The binder, an antibody Fv, covered a surface of short helices and neighbouring strands on an (S)-ureidoglycine aminohydrolase cupin domain-containing protein from unclassified Elusimicrobiota. All structures and binding outcomes were computed from models of the complex, and none was measured.

Target sequence: MEIKVIKADKALVKELGMDSWPVWESPVTEFDWHYDDNETCLFLEGSVTVKNGASETAIEAGDIAVFPKGLACRWQVHKAVKKHYFFGPVAEKLAAR

Starting design: VH: QVQLVQSGAEVKKPGSSVKVSCKASGGTSAYLFISWVRQAPGQGLEWMGWIKELSDKTNYAQKFQGRVIITADESSNTAYMELNSLKSEDTAVYYCAKIHESDTDFGPRYPGLYLAIWGQGTMVTVSS VL: DIVLTQTPLSLPVSLGDQASISCRSSQSLLDSNGNNYLHWYLQKPGQSPKLLIYKASNRDSGVPDRFSGSGSGTDFTLKISRVEAEDLGVYFCSQVDENGRFTFGAGTKLELK

Predicted starting complex, target first:
Amino acid sequence: MEIKVIKADKALVKELGMDSWPVWESPVTEFDWHYDDNETCLFLEGSVTVKNGASETAIEAGDIAVFPKGLACRWQVHKAVKKHYFFGPVAEKLAAR
Amino acid sequence: QVQLVQSGAEVKKPGSSVKVSCKASGGTSAYLFISWVRQAPGQGLEWMGWIKELSDKTNYAQKFQGRVIITADESSNTAYMELNSLKSEDTAVYYCAKIHESDTDFGPRYPGLYLAIWGQGTMVTVSS
Amino acid sequence: DIVLTQTPLSLPVSLGDQASISCRSSQSLLDSNGNNYLHWYLQKPGQSPKLLIYKASNRDSGVPDRFSGSGSGTDFTLKISRVEAEDLGVYFCSQVDENGRFTFGAGTKLELK
């Protein structure tokens, strides 16, 4: 399973209405997580490394990240995170990328 | 750690426009979320509007709709407020303030907003 | 439109007094999770406003514990247990509605007798 990370594009953010999605915050911490659904995130602040098996994915403020349903991972939050998020089907324009 | 530095005082004639800048420094946010509030001499605080730079979404107080334009420039980390068709009653100190956007897992989106950090203010005097 | 009514508008005190400032909202600011979305700002003479209390009872970083916020729904109170000289100024309550529009109370001026 692969975590997709791209730089946010304002046109895409507006088209998908990401600005209206709920907001989540996390302090500097570590935790394990299992995704029961896809999660699409727009990172507003902070930085994280997400480990899934042998893979590590770095995500920072200004990134869009897509976490696929079924992913089991460990989050390592290096700088306090603030993000918009959406659980559900991945938008076609994000999936095609 | 976040600091907002505003442009200097201005003296304007009635019918002209003013554009006040608000430069953010020291923060970790990728995008600006800035509110503008004014205070006439001896008066209370009056909200004018805000911009969320992420989406270029603006929200204007009804009183200022059509006269105020709020913009943001990501490359300079600066927000701007332009007020047109100035009148003497527009004489005030104009503040920018950084909006804190609260976690929405435990609350509604907009009622959780508050003005975490304020700029030093910009005096705008409108006189003939 | 939500109206915030502050009382009193002027509060003369002596240093060391307890002070109490009221803010009443025309509509409930309590959500289903038990949060009250009323915020307090202090504007000291010649300065910008500064955040004091957020979500009714949470002190901002660096705010002394002599400040406490309380209340729920439509009635809110800011208390100062022992007024110090640096506490003088104008206190504003504030809320943001469901459409993202900010409003402020008229302010309460805390001043020496």
């Amino acid at each position: 399973m692969e975590i997709k990370v791209i730089k946010a594009d304002k046109a895409l953010v507006k088209e998908l209405g990401m600005d209206s999605w709920p907001v989540w915050e996390s302090p500097v911490t570590e935790f394990d997580w299992h995704y029961d659904d896809n999660e699409t995130c727009l990172f507003l602040e902070g930085s994280v490394t997400v480990k899934n098996g042998a893979s590590e994915t770095a995500i920072e403020a200004g990134d869009i990240a897509v976490f696929p349903k079924g992913l089991a991972c460990r989050w390592q939050v290096h700088k306090a995170v603030k993000k918009h998020y959406f659980f559900g089907p991945v938008a076609e324009k994000l999936a095609a990328r | 750690q976040v600091q907002l530095v505003q442009s200097g005082a201005e003296v304007k004639k009635p019918g002209s426009s003013v554009k006040v800048s608000c430069k953010a420094s020291g923060g970790t946010s990728a995008y600006l979320f800035i509110s503008w509030v004014r205070q006439a001499p001896g008066q209370g605080l009056e909200w004018m509007g805000w911009i969320k730079e992420l989406s270029d979404k603006t929200n204007y107080a009804q009183k200022f709709q059509g006269r105020v334009i709020i913009t943001a420039d990501e490359s300079s980390n600066t927000a701007y407020m332009e007020l047109n068709s100035l009148k003497s009653e527009d004489t005030a100190v104009y503040y920018c303030a950084k909006i804190h956007e609260s976690d929405t897992d435990f609350g509604p989106r907009y009622p959780g907003l508050y003005l975490a950090i304020w700029g030093q203010g910009t005096m705008v005097t409108v006189s003939s | 439109d939500i109206v915030l009514t502050q009382t009193p508008l002027s509060l003369p005190v002596s240093l060391g007094d307890q002070a109490s400032i009221s803010c009443r909202s025309s509509q409930s600011l309590l959500d289903s999770n038990g949060n009250n979305y009323l915020h307090w700002y202090l504007q000291k003479p010649g300065q910008s406003p500064k955040l004091l209390i957020y979500k009714a009872s949470n002190r901002d970083s660096g705010v002394p514990d002599r400040f406490s916020g309380s209340g729920s729904g439509t009635d809110f109170t800011l208390k100062i247990s022992r007024v110090e000289a640096e506490d003088l100024g104008v206190y504003f309550c504030s809320q943001v509605d469901e459409n993202g529009r900010f409003t402020f109370g008229a302010g309460t001026k805390l001043e020496l007798k």

Binder residues are labelled HC (heavy chain) or LC (light chain) and numbered sequentially along each chain, rather than by an antibody scheme. Unlabelled residues belong to the target.

In the starting design, the three HC loops formed the interface. CDR-H1 lay against Leu44, Glu45 and Ala61. CDR-H2 covered the hydrophobic Val13 and Leu42 and the charged Lys10, Lys14 and Asp19. CDR-H3 ran along Val23 and Glu25 and reached Asp19, Ser20 and Lys82. This design was the first lead.

## Trial 1: HC Asp103

The CDR-H3 edit HC aspartate 103 to asparagine gave a weaker predicted binder than the current lead. The aspartate had hydrogen-bonded with Glu25, through bonds involving the backbone of each residue. Asparagine is similar in shape but uncharged, and the variant could not be placed reliably on the target, leaving the cause unclear.

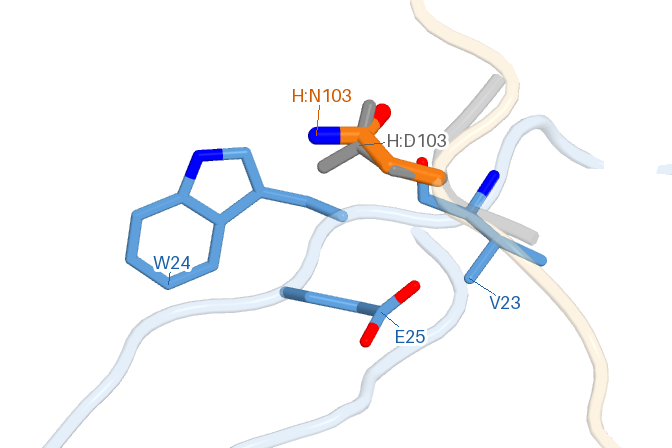
HC aspartate 103 to asparagine is shown near Val23, Trp24 and Glu25, with the old side chain gray, the new one orange and target residues blue. The close-ups each come from a single predicted structure, whose polar contacts are dashed; the text counts only contacts that most of the models share.

## Trial 2: HC Asp103 and Thr104

The variant combining HC aspartate 103 to serine and HC threonine 104 to serine was predicted to bind worse than the current lead. The original pair had held CDR-H3 along a target strand, the aspartate bonding to Glu25 and the threonine bonding to and resting against Val23. No dependable model of the complex emerged, and the two effects could not be separated.

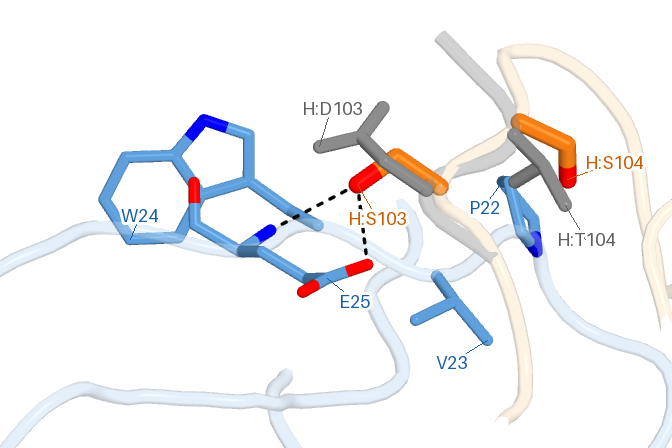
HC aspartate 103 to serine and HC threonine 104 to serine are shown beside Val23, Trp24 and Glu25.

## Trial 3: HC Leu54

Introduced into CDR-H2, HC leucine 54 to valine improved the predicted affinity. Leucine had lain against Val13 and Leu42, whereas valine contacted Leu42 and Leu44. HC Thr28 gained a hydrogen bond to Glu45, although HC Asp103 came close to the like-charged Glu25. The shorter hydrophobic side chain may have let the loops sit more closely. This variant became the current lead.

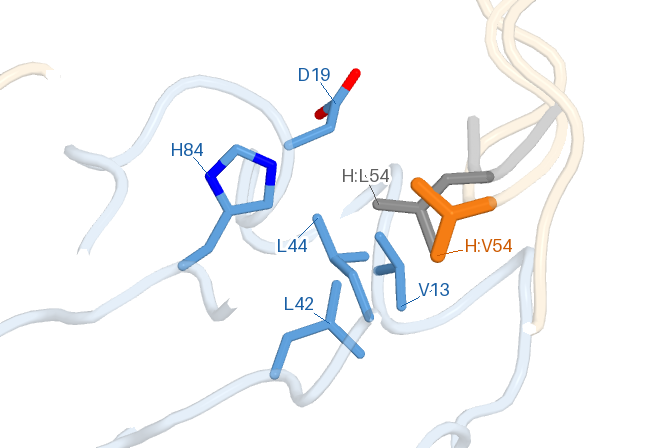
HC leucine 54 to valine is shown among Val13, Leu42 and Leu44.

## Trial 4: HC Tyr31 and Asp105

With HC tyrosine 31 to aspartate and HC aspartate 105 to lysine, the binder was expected to hold the target far less firmly. The tyrosine, in CDR-H1, had covered Leu44 and Gly62, while the CDR-H3 aspartate only grazed Val23. The variant's position on the target was uncertain. A charge against Leu44 was plausibly costly, but neither edit was tested alone.

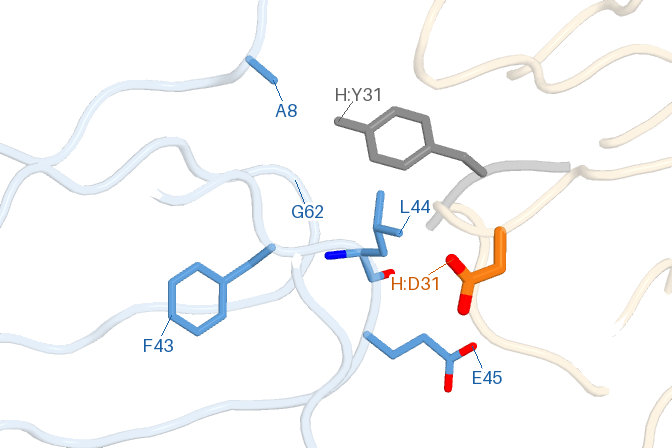
HC tyrosine 31 to aspartate is shown near Leu44, Glu45 and Gly62, overlaid on the earlier design's pose.

## Trial 5: HC Tyr31

With HC tyrosine 31 to serine, the binder likely ranked below the current lead in predicted binding. Serine replaced the ring's contacts on Leu44 and Gly62 with a backbone hydrogen bond to Leu44. HC Ala30 lost its own bond to Leu44, and HC Thr28 and HC Ser29 lost their contacts with Glu45. New contacts, including a salt bridge from HC Glu53 to Lys10, apparently did not make up for the ring.

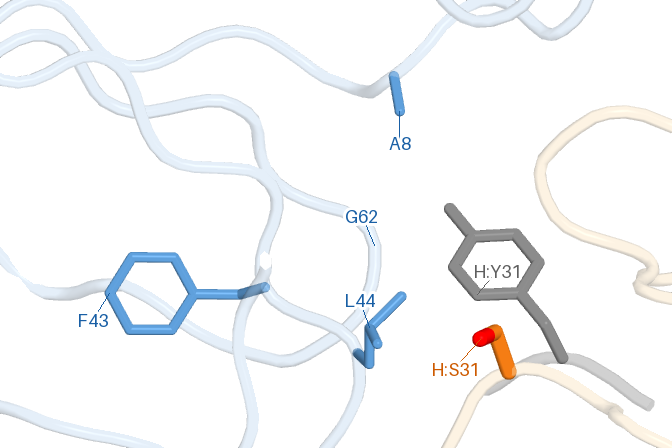
HC tyrosine 31 to serine is shown beside Phe43, Leu44 and Gly62.

## Trial 6: HC Asp103

In terms of predicted binding, HC aspartate 103 to arginine made the binder far inferior to the current lead. Arginine might have seemed a natural partner for Glu25, but it gave up the aspartate's contacts with Trp24 and Glu25 and bonded to the backbones of Ser20 and Val23. The binder shifted, and CDR-H1 lost its hydrogen bonds to Leu44 and Glu45. Asparagine had also fared poorly, suggesting that aspartate suited this position despite the neighbouring negative charge.

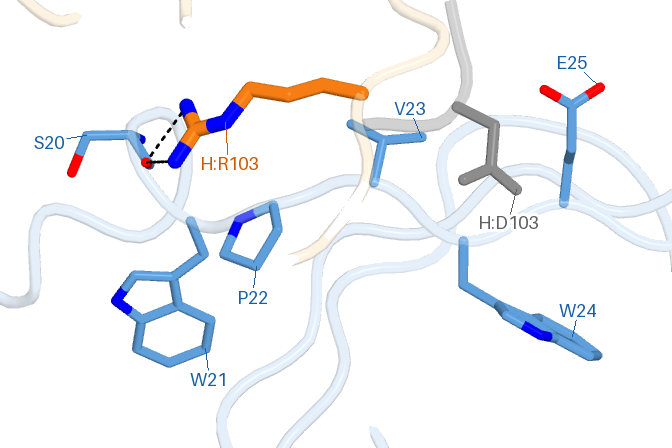
HC aspartate 103 to arginine is shown with the target segment from Ser20 to Glu25.

## Trial 7: HC Glu101

As a variant of the current lead, HC glutamate 101 to aspartate was a weaker binder in the model. The glutamate, in CDR-H3, had rested on Val23 and formed a backbone hydrogen bond with Lys82. Aspartate, one carbon shorter, hardly reached either. HC Ser102 took up a bond to Glu25 while HC Asp103 lost its bonds there. Because charge was retained, length appeared to matter.

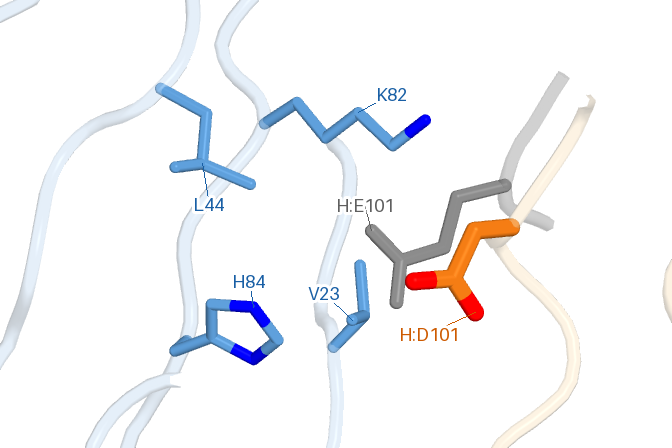
HC glutamate 101 to aspartate is shown near Val23, Lys82 and His84.

## Trial 8: HC Ala30 and Ser55

The variant carrying HC alanine 30 to valine and HC serine 55 to glycine was a much worse predicted binder than the current lead. The CDR-H1 alanine had paired its backbone with Leu44 and touched Ala61, and the CDR-H2 serine had hydrogen-bonded to Asp19. No reliable binding arrangement was found. Added bulk at the first site or the missing hydroxyl at the second could have been responsible.

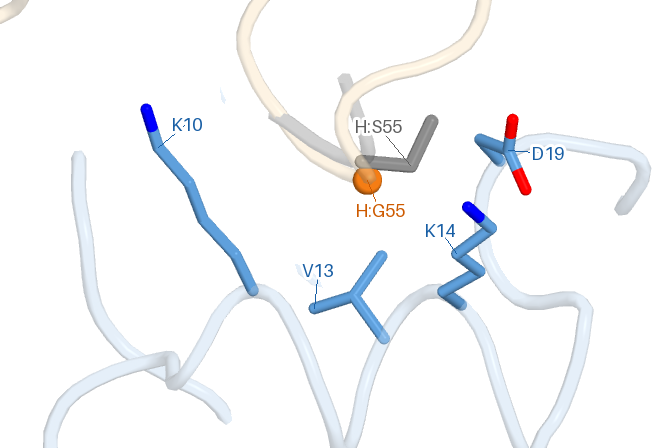
HC serine 55 to glycine is shown near Lys14 and Asp19, overlaid on the earlier design's pose.

## Trial 9: HC Lys57 and Arg109

Introduced together, HC lysine 57 to arginine and HC arginine 109 to lysine greatly improved the computed affinity. The CDR-H2 lysine had only brushed Asp19 and Ser20. Its replacement, whose guanidinium group can donate several hydrogen bonds, formed a salt bridge with Asp19 and bonded to the Lys14 backbone. In CDR-H3, HC Lys109 kept the contact with Ser20 but not the bond to the Asp19 backbone.

HC Glu53 and the framework residue HC Glu74 also gained salt bridges to Lys10. The richer polar network probably explained the gain, though neither edit could be credited alone. Both were carried forward in the new lead.

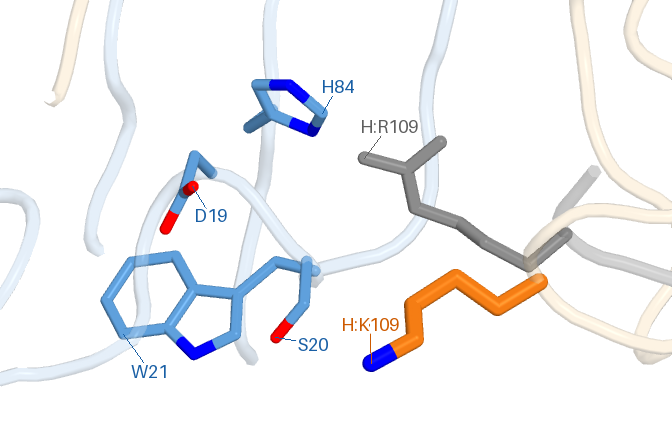
HC arginine 109 to lysine is shown beside Asp19, Ser20 and Trp21.

## Trial 10: HC His100

With HC histidine 100 to arginine in CDR-H3, the modelled binder held the target less firmly than the current lead. Histidine had scarcely touched Lys82. Arginine formed a salt bridge with Glu25 but placed its positive charge near Lys82. The backbone bonds from HC Glu101 to Lys82 and HC Asp103 to Glu25 disappeared, as did the HC Glu53 bridge to Lys10. These costs seemingly outweighed the new ion pair.

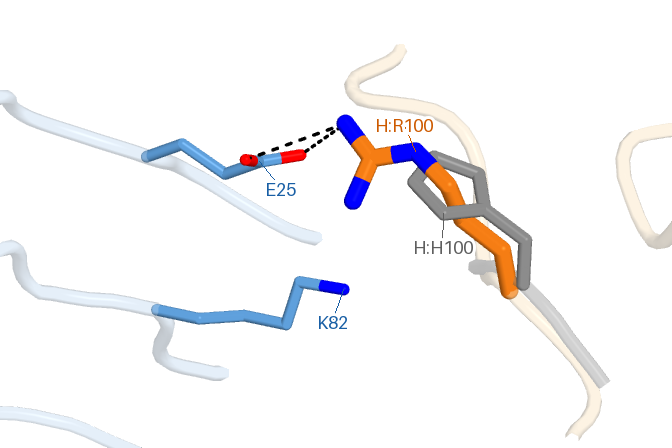
HC histidine 100 to arginine is shown with Glu25 and Lys82.

## Trial 11: HC Tyr31 and Glu101

With HC tyrosine 31 to phenylalanine and HC glutamate 101 to tyrosine, the binder's expected affinity fell far below that of the current lead. Phenylalanine preserved the ring contacts with Leu44 and Gly62. HC Tyr101, however, found no stable partner in place of Val23 and Lys82, and HC Asp103 lost its bond to Glu25. The contacts pointed toward the second edit, without isolating it.

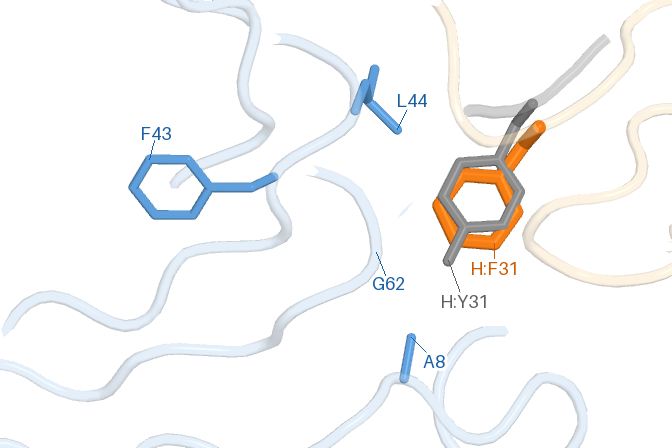
HC tyrosine 31 to phenylalanine is shown beside Phe43, Leu44 and Gly62.

## Trial 12: HC Arg57

For binding the target, HC arginine 57 to asparagine was predicted to make the binder inferior to the current lead. Asparagine still hydrogen-bonded to Asp19, but the salt bridge and the bond to the Lys14 backbone were gone. Spanning both sites presumably called for arginine's length and charged, branched tip.

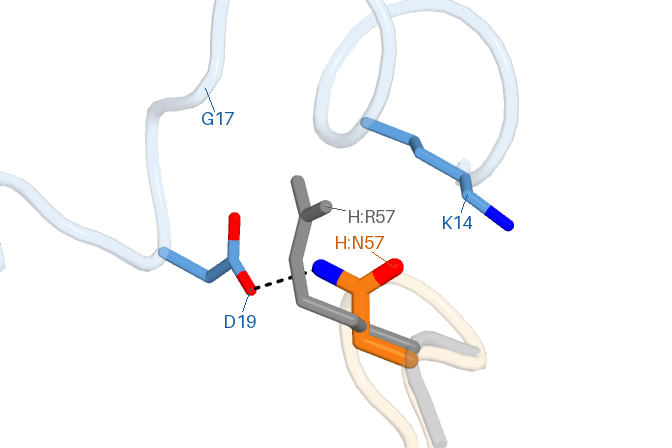
HC arginine 57 to asparagine is shown near Lys14, Gly17 and Asp19.

## Trial 13: HC Glu101

The edit HC glutamate 101 to threonine yielded a far weaker predicted binder than the current lead. Threonine kept the backbone bond with Lys82 but no longer lay against Val23, and HC Asp103 again lost its bond to Glu25. The Lys82 bond alone was apparently not enough to hold the loop in place.

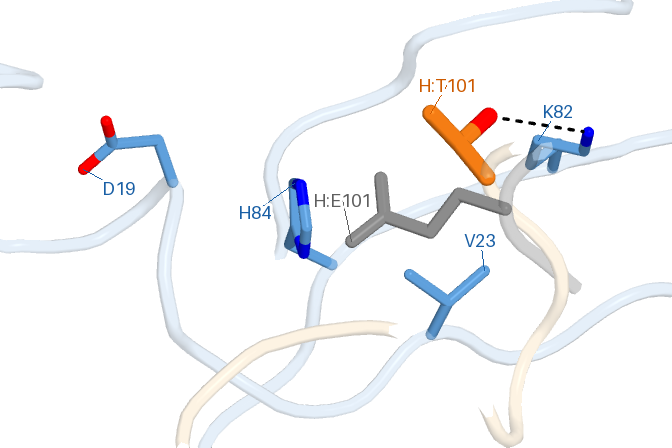
HC glutamate 101 to threonine is shown near Val23, Lys82 and His84.

## Trial 14: HC Glu101

The HC glutamate 101 to serine variant was computed to be a much worse binder than the current lead. Serine made only marginal contact with Val23 and Lys82, and the bonds from HC Asp103 to Glu25 and HC Arg57 to the Lys14 backbone were lost. Every replacement for this glutamate had weakened the Val23 contact, suggesting that its long, flexible side chain helped seat CDR-H3.

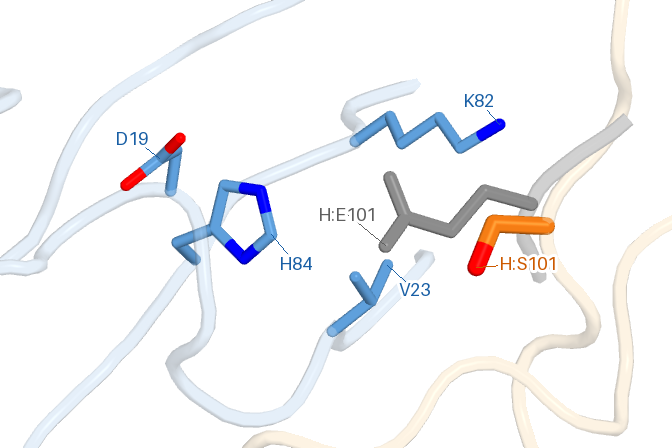
HC glutamate 101 to serine is shown near Asp19, Val23 and Lys82.

## Trial 15: HC Glu53

Introduced into CDR-H2, HC glutamate 53 to tyrosine compromised the predicted affinity. The salt bridge with Lys10 gave way to a backbone hydrogen bond with the same residue. HC Tyr31 gained contact with Ala61, but HC Ala30 lost its backbone pairing with Leu44. An acidic group probably complemented Lys10 better than a neutral ring.

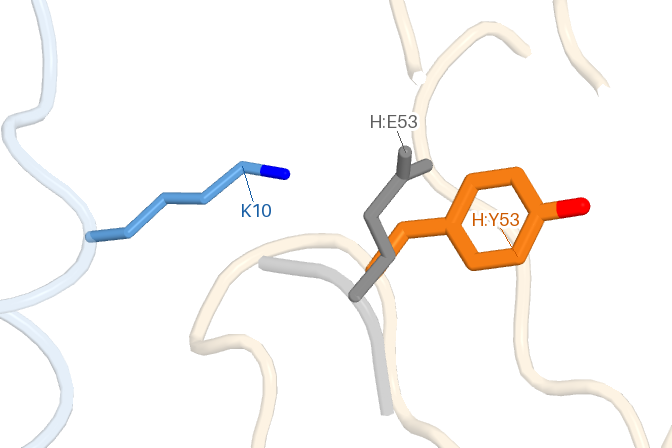
HC glutamate 53 to tyrosine is shown with Lys10.

## Trial 16: HC Ser102

With HC serine 102 to tryptophan in CDR-H3, the binder was expected to hold the target less firmly. Like serine, the large ring only skimmed Val23 and Glu25, while neighbouring HC Asp103 lost its backbone bond to Glu25. The bulk may have disturbed the loop without adding useful contact.

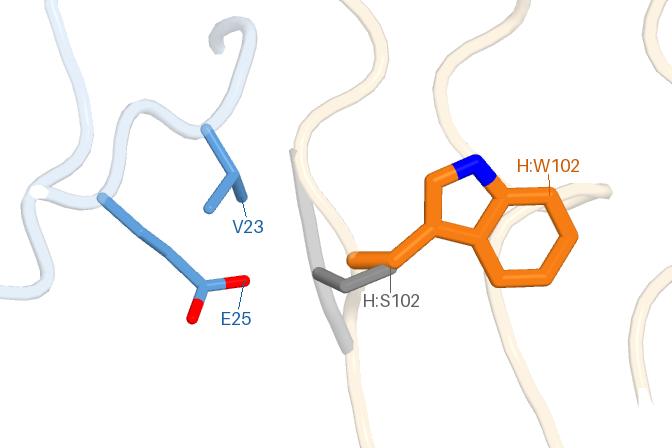
HC serine 102 to tryptophan is shown near Val23 and Glu25.

## Trial 17: HC Ser55 and Asp56

With HC serine 55 to asparagine and HC aspartate 56 to serine, the binder likely ranked far below the current lead in predicted binding. In CDR-H2, HC Ser55 had nestled against Lys14 and Asp19, bonding to the latter, and HC Asp56 had formed a salt bridge with Lys10. The variant's placement was unresolved, so crowding and charge loss could not be distinguished as causes.

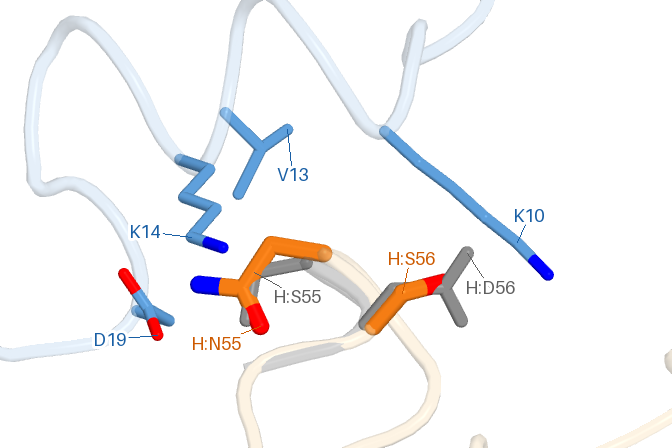
HC serine 55 to asparagine and HC aspartate 56 to serine are shown near Lys10, Lys14 and Asp19, overlaid on the earlier design's pose.

## Trial 18: HC Val54

In modelled binding, HC valine 54 to tryptophan made the binder far inferior to the current lead. Valine had fitted among Val13, Leu42 and Leu44, whereas the tryptophan variant gave no trustworthy complex. Together with the earlier preference for valine over leucine, this suggested a hydrophobic site with little spare room.

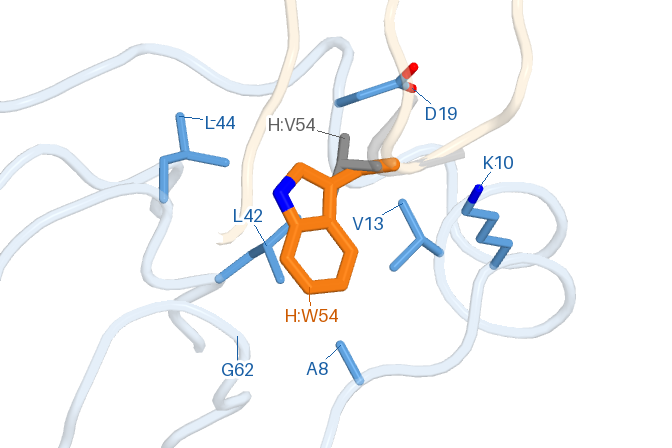
HC valine 54 to tryptophan is shown among Val13, Leu42 and Leu44.

## Final design and target preferences

The best design came from trial 9 and carried HC leucine 54 to valine, HC lysine 57 to arginine and HC arginine 109 to lysine. It was predicted to bind far better than the starting design, through a confidently modelled interface with no LC contacts.

Final design: VH: QVQLVQSGAEVKKPGSSVKVSCKASGGTSAYLFISWVRQAPGQGLEWMGWIKEVSDRTNYAQKFQGRVIITADESSNTAYMELNSLKSEDTAVYYCAKIHESDTDFGPKYPGLYLAIWGQGTMVTVSS VL: DIVLTQTPLSLPVSLGDQASISCRSSQSLLDSNGNNYLHWYLQKPGQSPKLLIYKASNRDSGVPDRFSGSGSGTDFTLKISRVEAEDLGVYFCSQVDENGRFTFGAGTKLELK

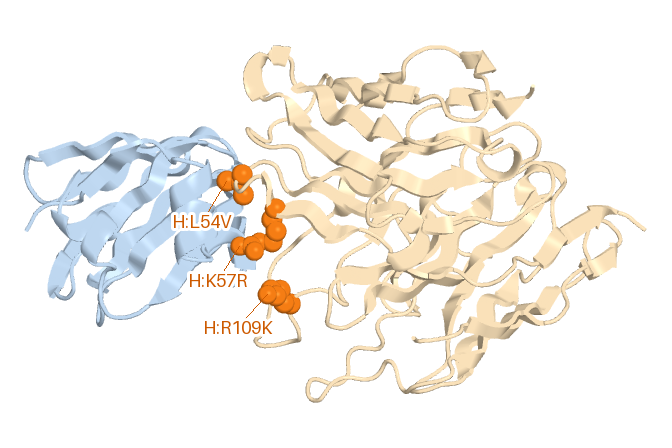
The whole final complex is shown with the target pale blue, the binder pale orange and side chains that differ from the start as orange spheres.

On the hydrophobic patch, the predictions favored a compact valine at HC 54 against Val13, Leu42 and Leu44, and an aromatic ring at HC 31 over Leu44 and Gly62. Around the helices, they favored complementary charges: HC Glu53, HC Asp56 and HC Glu74 at Lys10, and HC Arg57 linking Asp19 to the Lys14 backbone. HC Lys52 and the small HC Ser55 also engaged Asp19, and HC Lys109 lay against Ser20, though their individual contributions were not isolated.

Along the strands, the predictions favored glutamate at HC 101, reaching Val23 and Lys82, and aspartate at HC 103, bonded to Glu25. That bond and the pairing of HC Ala30 with Leu44 were repeatedly lost in variants predicted to be weaker. The changes to avoid were tryptophan at HC 54 or HC 102, shorter side chains at HC 31, HC 57 or HC 101, loss of the acid at HC 53, and arginine at HC 100 or HC 103, despite the nearby Glu25.